# Nanobody replacements at the surface of Coq4

A loop tryptophan, set among polar side chains, marked the site examined on the target, the coenzyme Q (ubiquinone) biosynthesis protein Coq4 from Flavobacteriales. The binder was a 125-residue nanobody.

Target sequence: MKKLRIRFLLFVYEKTQKLYRKFFKKKKRQWQFSQQQLLEFQSDSLGRKLGEFYQRNGFTMIPKMENHDVHHLITGCGTQFEEEIAMQYLLLGNGKTNAHLLAAIILGTLILPEYITMYVNAFKKGKDMRPFYHWDFESLLWQNFEHLKDFIQQKHTITHF

Starting binder: EVQLVESGGGLVQPGGSLRLSCAASRFTFGDFLMYWVRQAPGKGLEWVSEILGETGSKKYPDSVKGRFTISRDNAKNTLYLQMNSLRPEDTAVYYCAALAVAPRGGPPDSAPVYRGQGTLVTVSS

In silico complex, binder last:
């Protein structure tokens, strides 16, 4: 039962990713670094941690999905299907709103409703974090990862200049 | 706009010391991740020291640990890098930088990072 629902979610996710890349790939900036170049970054940097994430999980770096993969590292959300859904809720709480995100949340919740407590907690976590959903992390790859994570995870304080 | 201005670079003999300063304007201390990066000739950027916001948590790579000390003076709005026991491999342009908090609904597409123009440090006999 859960396996069949996950297979359906995979099918929908794969179709929407193809469509998303087809319509938006032309105009979006691609990162200048390969997986191997990420592994050459300074130890404890974001770039090194991201390269190790791809290596450890046997993932292939997908162009224009690099920031999504960084979100896994920053938030601590894992890569299981319910955790991907939870990360969409976290991003919604953090301030992200677009049709793809909302569709993923609605469909994911309908297909895997048994994790609703996880999803609500992720939403609340995202509200408490500094807004990062719109960042391009390519400029931060050399940064110490633990400091960057701690900076983003600090409780949000409204600051005016 | 936020401005960062580095100073204190120069020529120094191996084993010597320098203190770099970074004066910040137009932002309130407390919520920034502030740091020093360097770029040696023909190499990429390398972080050499970071200090996190009001917690004061400091990080150093092994290459400079024990020799470099980052600090900040909130009253003067200034970041410092004390560099001791300098080596020829420390020769680089040193940049001061800050990662700032963006408001919700702020500008799209990039992290709010501010960086100065850099100050040259040359360590040579």
């Amino acid at each position: 039962m859960k396996k069949l629902r996950i297979r359906f979610l995979l099918f929908v996710y794969e179709k929407t990713q193809k469509l998303y890349r087809k319509f938006f790939k032309k105009k979006k900036r691609q990162w200048q670094f390969s997986q191997q170049q990420l592994l050459e970054f300074q130890s404890d940097s974001l770039g090194r941690k991201l390269g190790e994430f791809y290596q450890r999980n046997g993932f292939t770096m997908i162009p224009k999905m690099e920031n999504h993969d960084v979100h896994h590292l920053i938030t601590g959300c894992g890569t299981q299907f319910e955790e991907e859904i939870a990360m969409q809720y976290l991003l919604l709480g953090n301030g992200k709103t677009n049709a793809h995100l909302l569709a993923a949340i609605i469909l994911g919740t309908l297909i895997l409703p048994e994790y609703i407590t996880m999803y609500v907690n992720a939403f609340k976590k995202g509200k408490d974090m500094r807004p990062f959903y719109h960042w391009d992390f390519e400029s931060l790859l050399w940064q110490n990862f633990e400091h960057l994570k701690d900076f983003i995870q600090q409780k949000h304080t409204i600051t005016h200049f | 706009e936020v401005q960062l201005v580095e100073s204190g670079g120069g020529l120094v003999q191996p084993g010597g010391s320098l203190r770099l300063s970074c004066a910040a304007s137009r932002f309130t201390f407390g919520d920034f991740l502030m740091y020093w990066v360097r770029q040696a000739p023909g190499k990429g950027l390398e972080w050499v020291s970071e200090i996190l916001g009001e917690t004061g948590s400091k990080k150093y790579p092994d290459s400079v640990k024990g020799r470099f000390t980052i600090s900040r003076d909130n009253a003067k709005n200034t970041l410092y890098l004390q560099m001791n026991s300098l080596r020829p491999e420390d020769t680089a342009v040193y940049y001061c930088a800050a990662l700032a908090v963006a408001p919700r609904g702020g500008p799209p597409d990039s992290a709010p990072v501010y960086r100065g123009q850099g100050t040259l440090v040359t360590v040579s006999s």

That tryptophan, target W142, initially lay against binder Y35, V37 and W47. Numbering ran sequentially along each chain, without an antibody scheme, and all replacements were in the binder. Every structure and binding change was computed rather than measured.

1. E50F with P112M gave weaker predicted binding than the starting design. In CDR2, E50 had hydrogen-bonded to target Q143, H147 and the N144 backbone, which a phenyl ring cannot do. In CDR3, P112 had rested on target W135. The candidate could not be placed reliably, and either replacement may have been responsible.

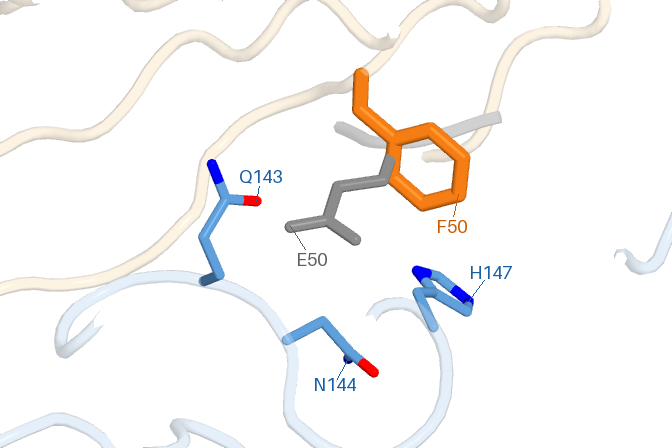
E50F is shown with target Q143, N144 and H147, the old side chain in gray, the new in orange and target residues in blue. Dashes in these pictures mark polar contacts in a single prediction; the description keeps to bonds found in a majority of the models.

2. The S110E candidate was predicted to bind less tightly than the starting design. S110, in CDR3, had only grazed target H134, W135 and D136. No dependable pose emerged for the glutamate, and those slight contacts did not explain the loss.

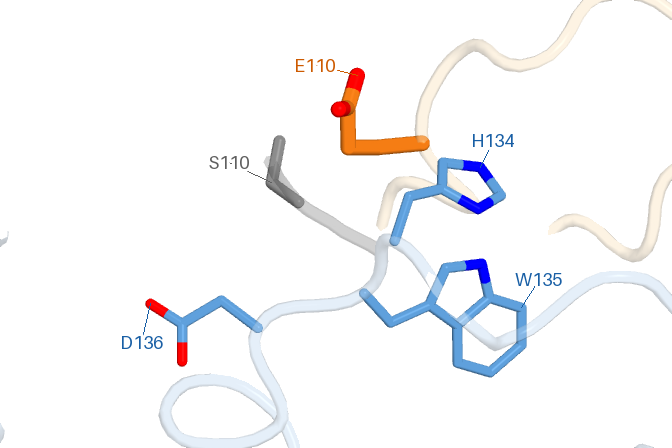
S110E is shown with target H134, W135 and D136, the candidate laid onto the earlier design's pose.

3. Y35L with P112H rendered the nanobody a weaker predicted binder. Y35, in CDR1, had packed against target W142 and Q143, and binder P112 against target W135. Losing either ring's fit may have mattered, but the new arrangement was uncertain.

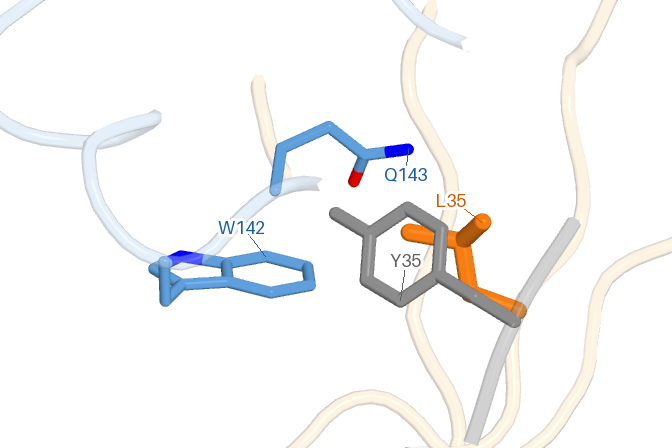
Y35L is shown with target W142 and Q143.

4. The F32W form performed worse than the starting design in predicted binding. F32, in CDR1, had scarcely reached target F151. The larger aromatic side chain yielded no trustworthy pose, leaving the cause unclear.

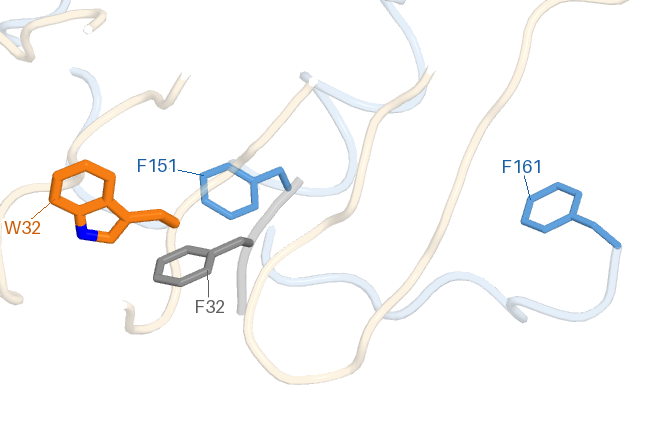
F32W is shown with target F151 and F161.

5. With F32E in place, predicted binding rose sharply, and this candidate became the current lead. Like phenylalanine, glutamate only brushed target F151, so direct contact did not explain the gain. Among changes elsewhere, binder Y35 gained a hydrogen bond to target Q143 and binder A97 met target W142, while binder E50 lost its hold on target N144. A charged residue here may have favored a different seating of CDR1.

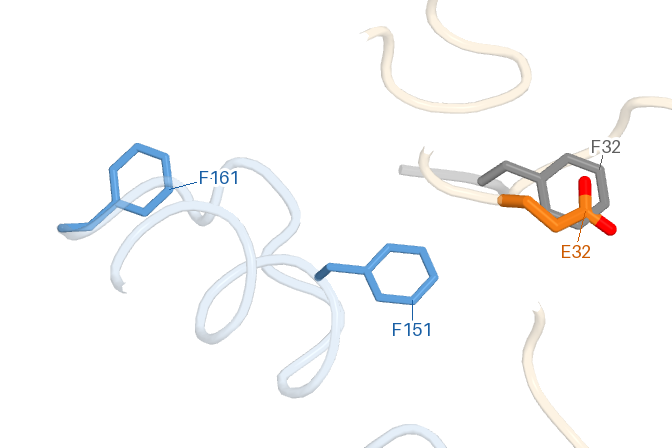
F32E is shown with target F151 and F161.

6. Following E32W, Y35H and S110E, predicted binding was reduced. The pose shifted, although binder W32 stayed marginal to target F151 and binder H35 kept the hydrogen bond to target Q143. At binder position 110, the backbone bond to target H134 survived, but the serine's side-chain bond to it and the backbone bond to target D136 were lost. No single cause was isolated.

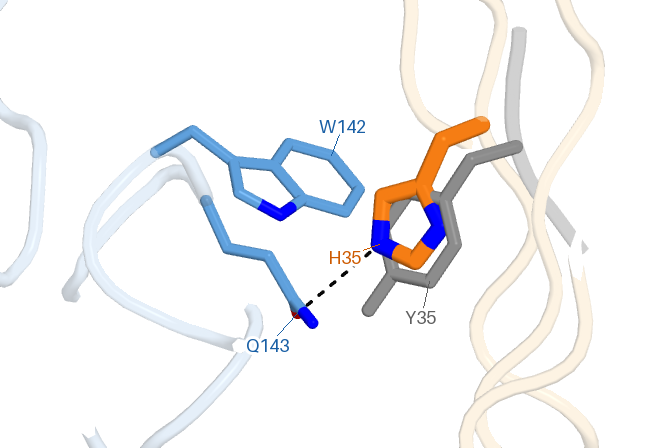
Y35H is shown with target W142 and Q143.

7. L99F, S110P and P112K gave far weaker predicted binding than the current lead. In CDR3, L99 had packed against target W135 and F151, and binder P112 against target W135 and L140. Proline lacks an amide hydrogen and could have disrupted the backbone bonds from binder S110 to target H134 and D136, but no reliable pose was available to check this.

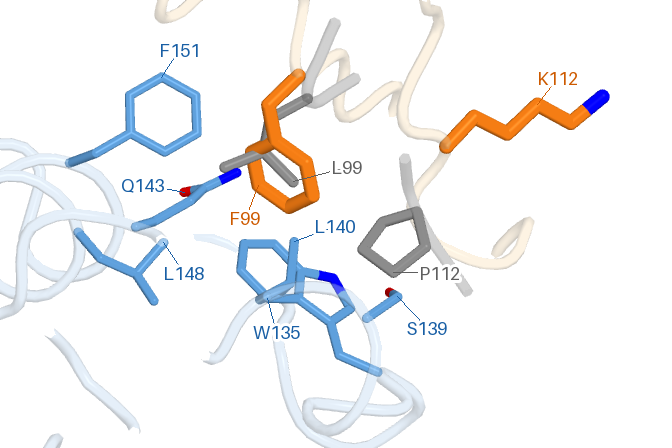
L99F and P112K are shown with target W135, S139, L140, Q143, L148 and F151.

8. The candidate with Y35H and K58I was predicted to bind more tightly than the current lead, and replaced it. Histidine preserved tyrosine's packing against target W142 and Q143 and its hydrogen bond to the latter. In CDR2, I58 grazed target H147, whereas lysine had made no stable contact. Binder W47 gained a hydrogen bond to target Q42, and binder E50 exchanged one to target H147 for one to the N144 backbone. This comparison could not divide the credit.

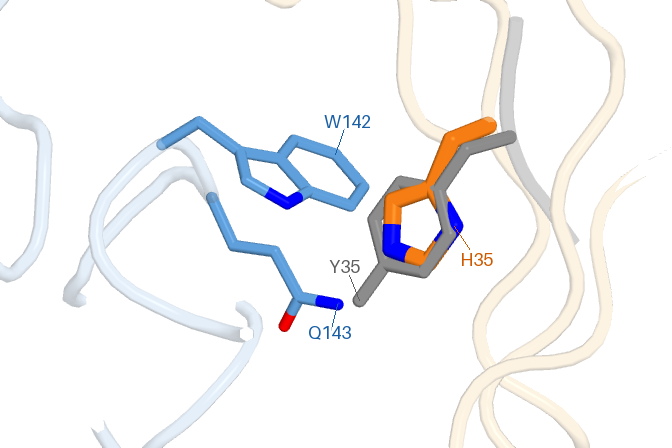
Y35H is shown with target W142 and Q143.

9. E32W rendered the nanobody a weaker predicted binder. Contact with target F151 remained minimal, and binder E50 even regained its hydrogen bond to target H147. The contacts did not account for the decline, although it echoed the result of F32W.

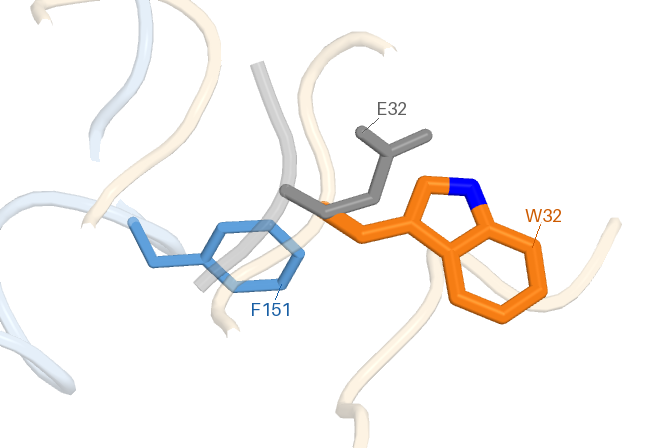
E32W is shown with target F151.

10. The form with A100I, P108K and S110E performed better in predicted binding and became the current lead. Binder P108 had merely brushed target H134, whereas the longer lysine lay against target Y133 and H134 and hydrogen-bonded to the former. Binder E110 made a backbone-to-backbone bond with target D136, and binder position 100 still had no lasting contact. Lysine's reach was a plausible contributor, but these CDR3 replacements were not separated.

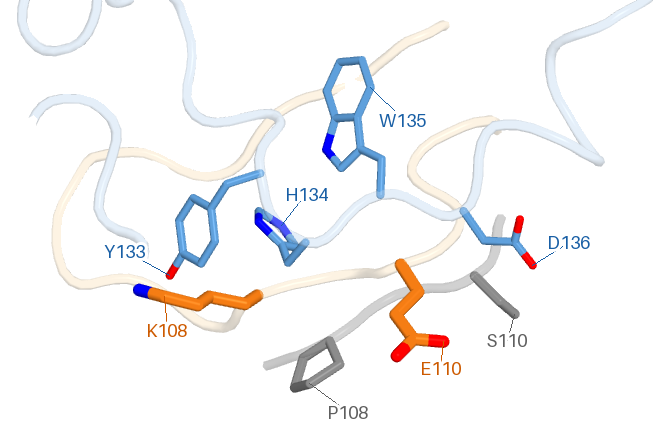
S110E and P108K are shown with target Y133, H134, W135 and D136.

11. With S57E and E110S in place, predicted binding fell. In CDR2, S57 had packed against and hydrogen-bonded to target H147. Glutamate lost those contacts and brought its negative charge near target D150. Binder position 110 kept its backbone bond to target D136, making S57E the likelier cause.

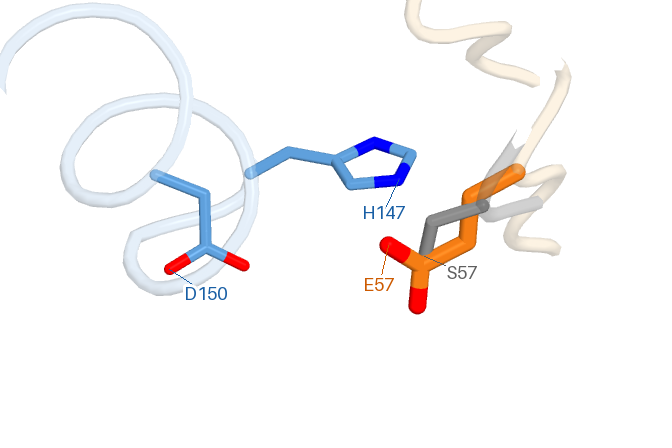
S57E is shown with target H147 and D150.

12. Following E32L, predicted binding was reduced. Leucine also only skimmed target F151, while CDR3 contacts rearranged and binder K108 lost its packing against target Y133 and H134. Glutamate had now outperformed three hydrophobic residues, suggesting an indirect benefit of polarity or charge.

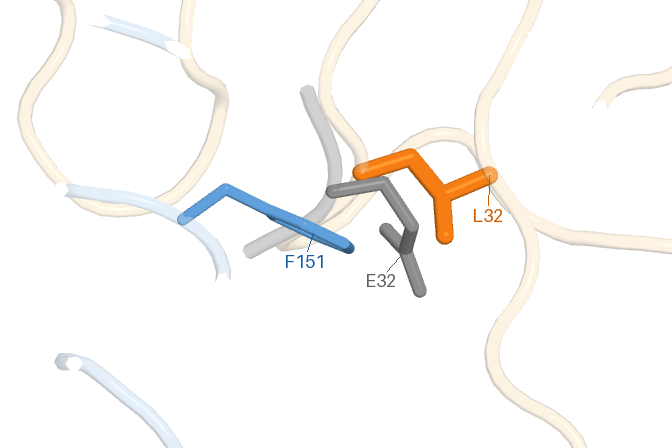
E32L is shown with target F151.

13. A102G, K108G and P112K gave weaker predicted binding than the current lead. Binder G102 lost a faint contact with target P131, and binder G108 offered a backbone bond to target H134 in place of lysine's contacts. Binder positions 99 and 112 both stopped packing against target W135, although binder A111 began to. Lost packing and a more flexible CDR3 may both have contributed.

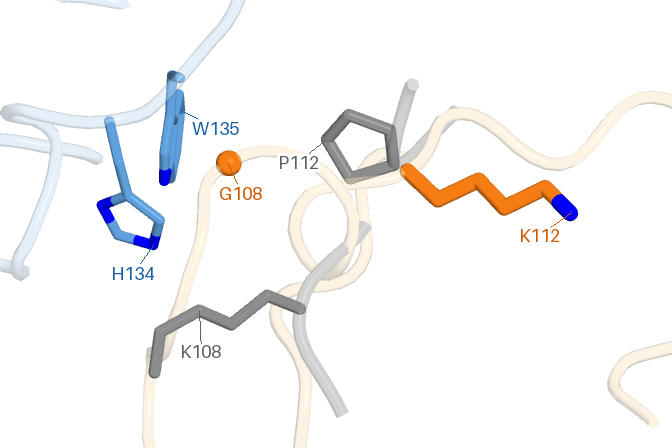
K108G and P112K are shown with target H134 and W135, the old binder laid onto the new pose.

14. The H35Y form performed worse than the current lead in predicted binding. Tyrosine still lay against target W142 and Q143 but lacked the hydrogen bond, and binder K108 and D109 lost contacts along target Y133 and H134. Since tyrosine had made that bond in an earlier lead, histidine's advantage here may have reflected the fit of its smaller ring.

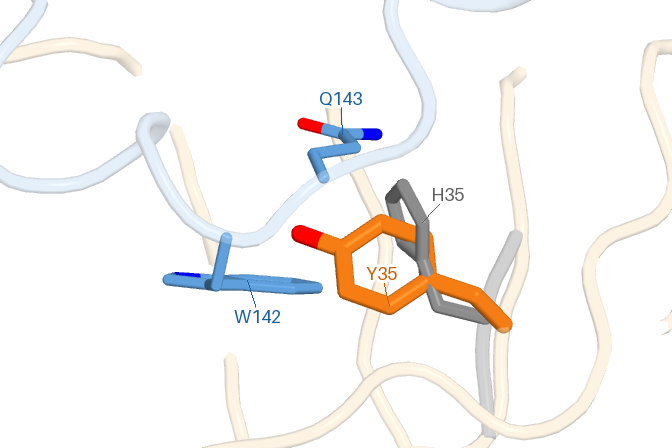
H35Y is shown with target W142 and Q143.

15. With H35Y, I58A and K108S in place, predicted binding fell steeply. Besides repeating the unfavorable tyrosine, this candidate shortened side chains that had grazed target H147 and engaged target Y133 and H134. The losses may have compounded, but the complex could not be modelled with confidence.

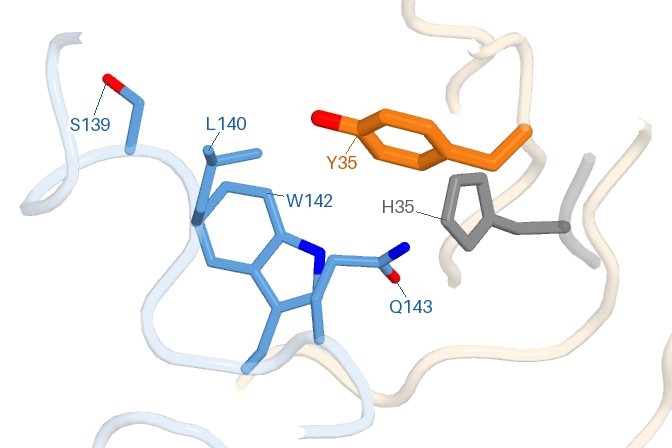
H35Y is shown with target S139, L140, W142 and Q143.

16. Following D31L and H35Y, predicted binding was greatly reduced. In CDR1, D31 had formed a salt bridge with target R130, whereas the uncharged leucine met target H156 in a shifted pose. Binder Y35 again lacked the bond to target Q143, and binder R104 lost its bond to the target K127 backbone. The drop exceeded that of H35Y alone, suggesting that the salt bridge mattered.

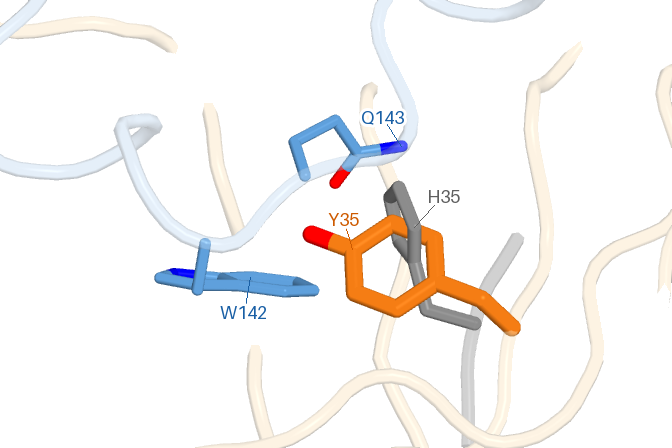
H35Y is shown with target W142 and Q143.

The best design was candidate 10, which carried F32E, Y35H, K58I, A100I, P108K and S110E. It had a confidently modelled interface and far better predicted binding than the start.

Final binder: EVQLVESGGGLVQPGGSLRLSCAASRFTFGDELMHWVRQAPGKGLEWVSEILGETGSIKYPDSVKGRFTISRDNAKNTLYLQMNSLRPEDTAVYYCAALIVAPRGGPKDEAPVYRGQGTLVTVSS

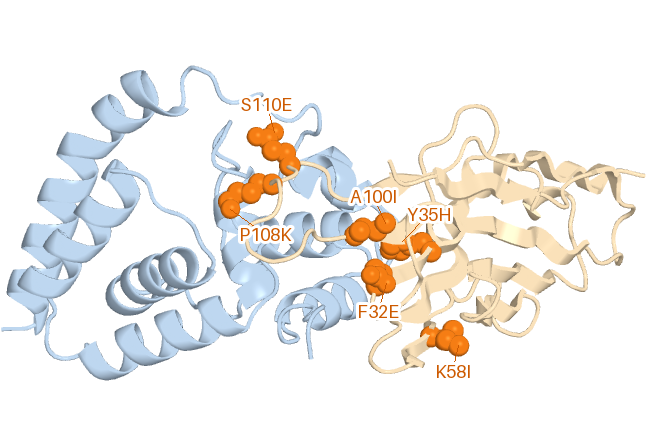
The whole final complex is shown with the target pale blue, the binder pale orange and side chains that differ from the start as orange spheres.

Overall, the predictions favored hydrophobic cover for the target's aromatic residues, bordered by polar contacts. Binder V37, L45 and W47 covered target W142, binder L99, V101 and P112 covered target W135, and binder L33 and L52 met target H147 and F151, although none was varied alone. The clearest preferences in the binder were glutamate over hydrophobic residues at 32 and histidine over tyrosine at 35.

Combined replacements gave less direct support for an acid at binder 31 facing target R130, a hydrogen-bonding residue at binder 50, a small polar residue at binder 57, and lysine at binder 108 along target Y133 and H134. Glutamate at binder 110 was unfavorable alone and was retained only in combination. The predictions argued against negative charge near target D150, and disfavored every candidate that replaced binder P112, including those adding glycine or proline elsewhere in CDR3.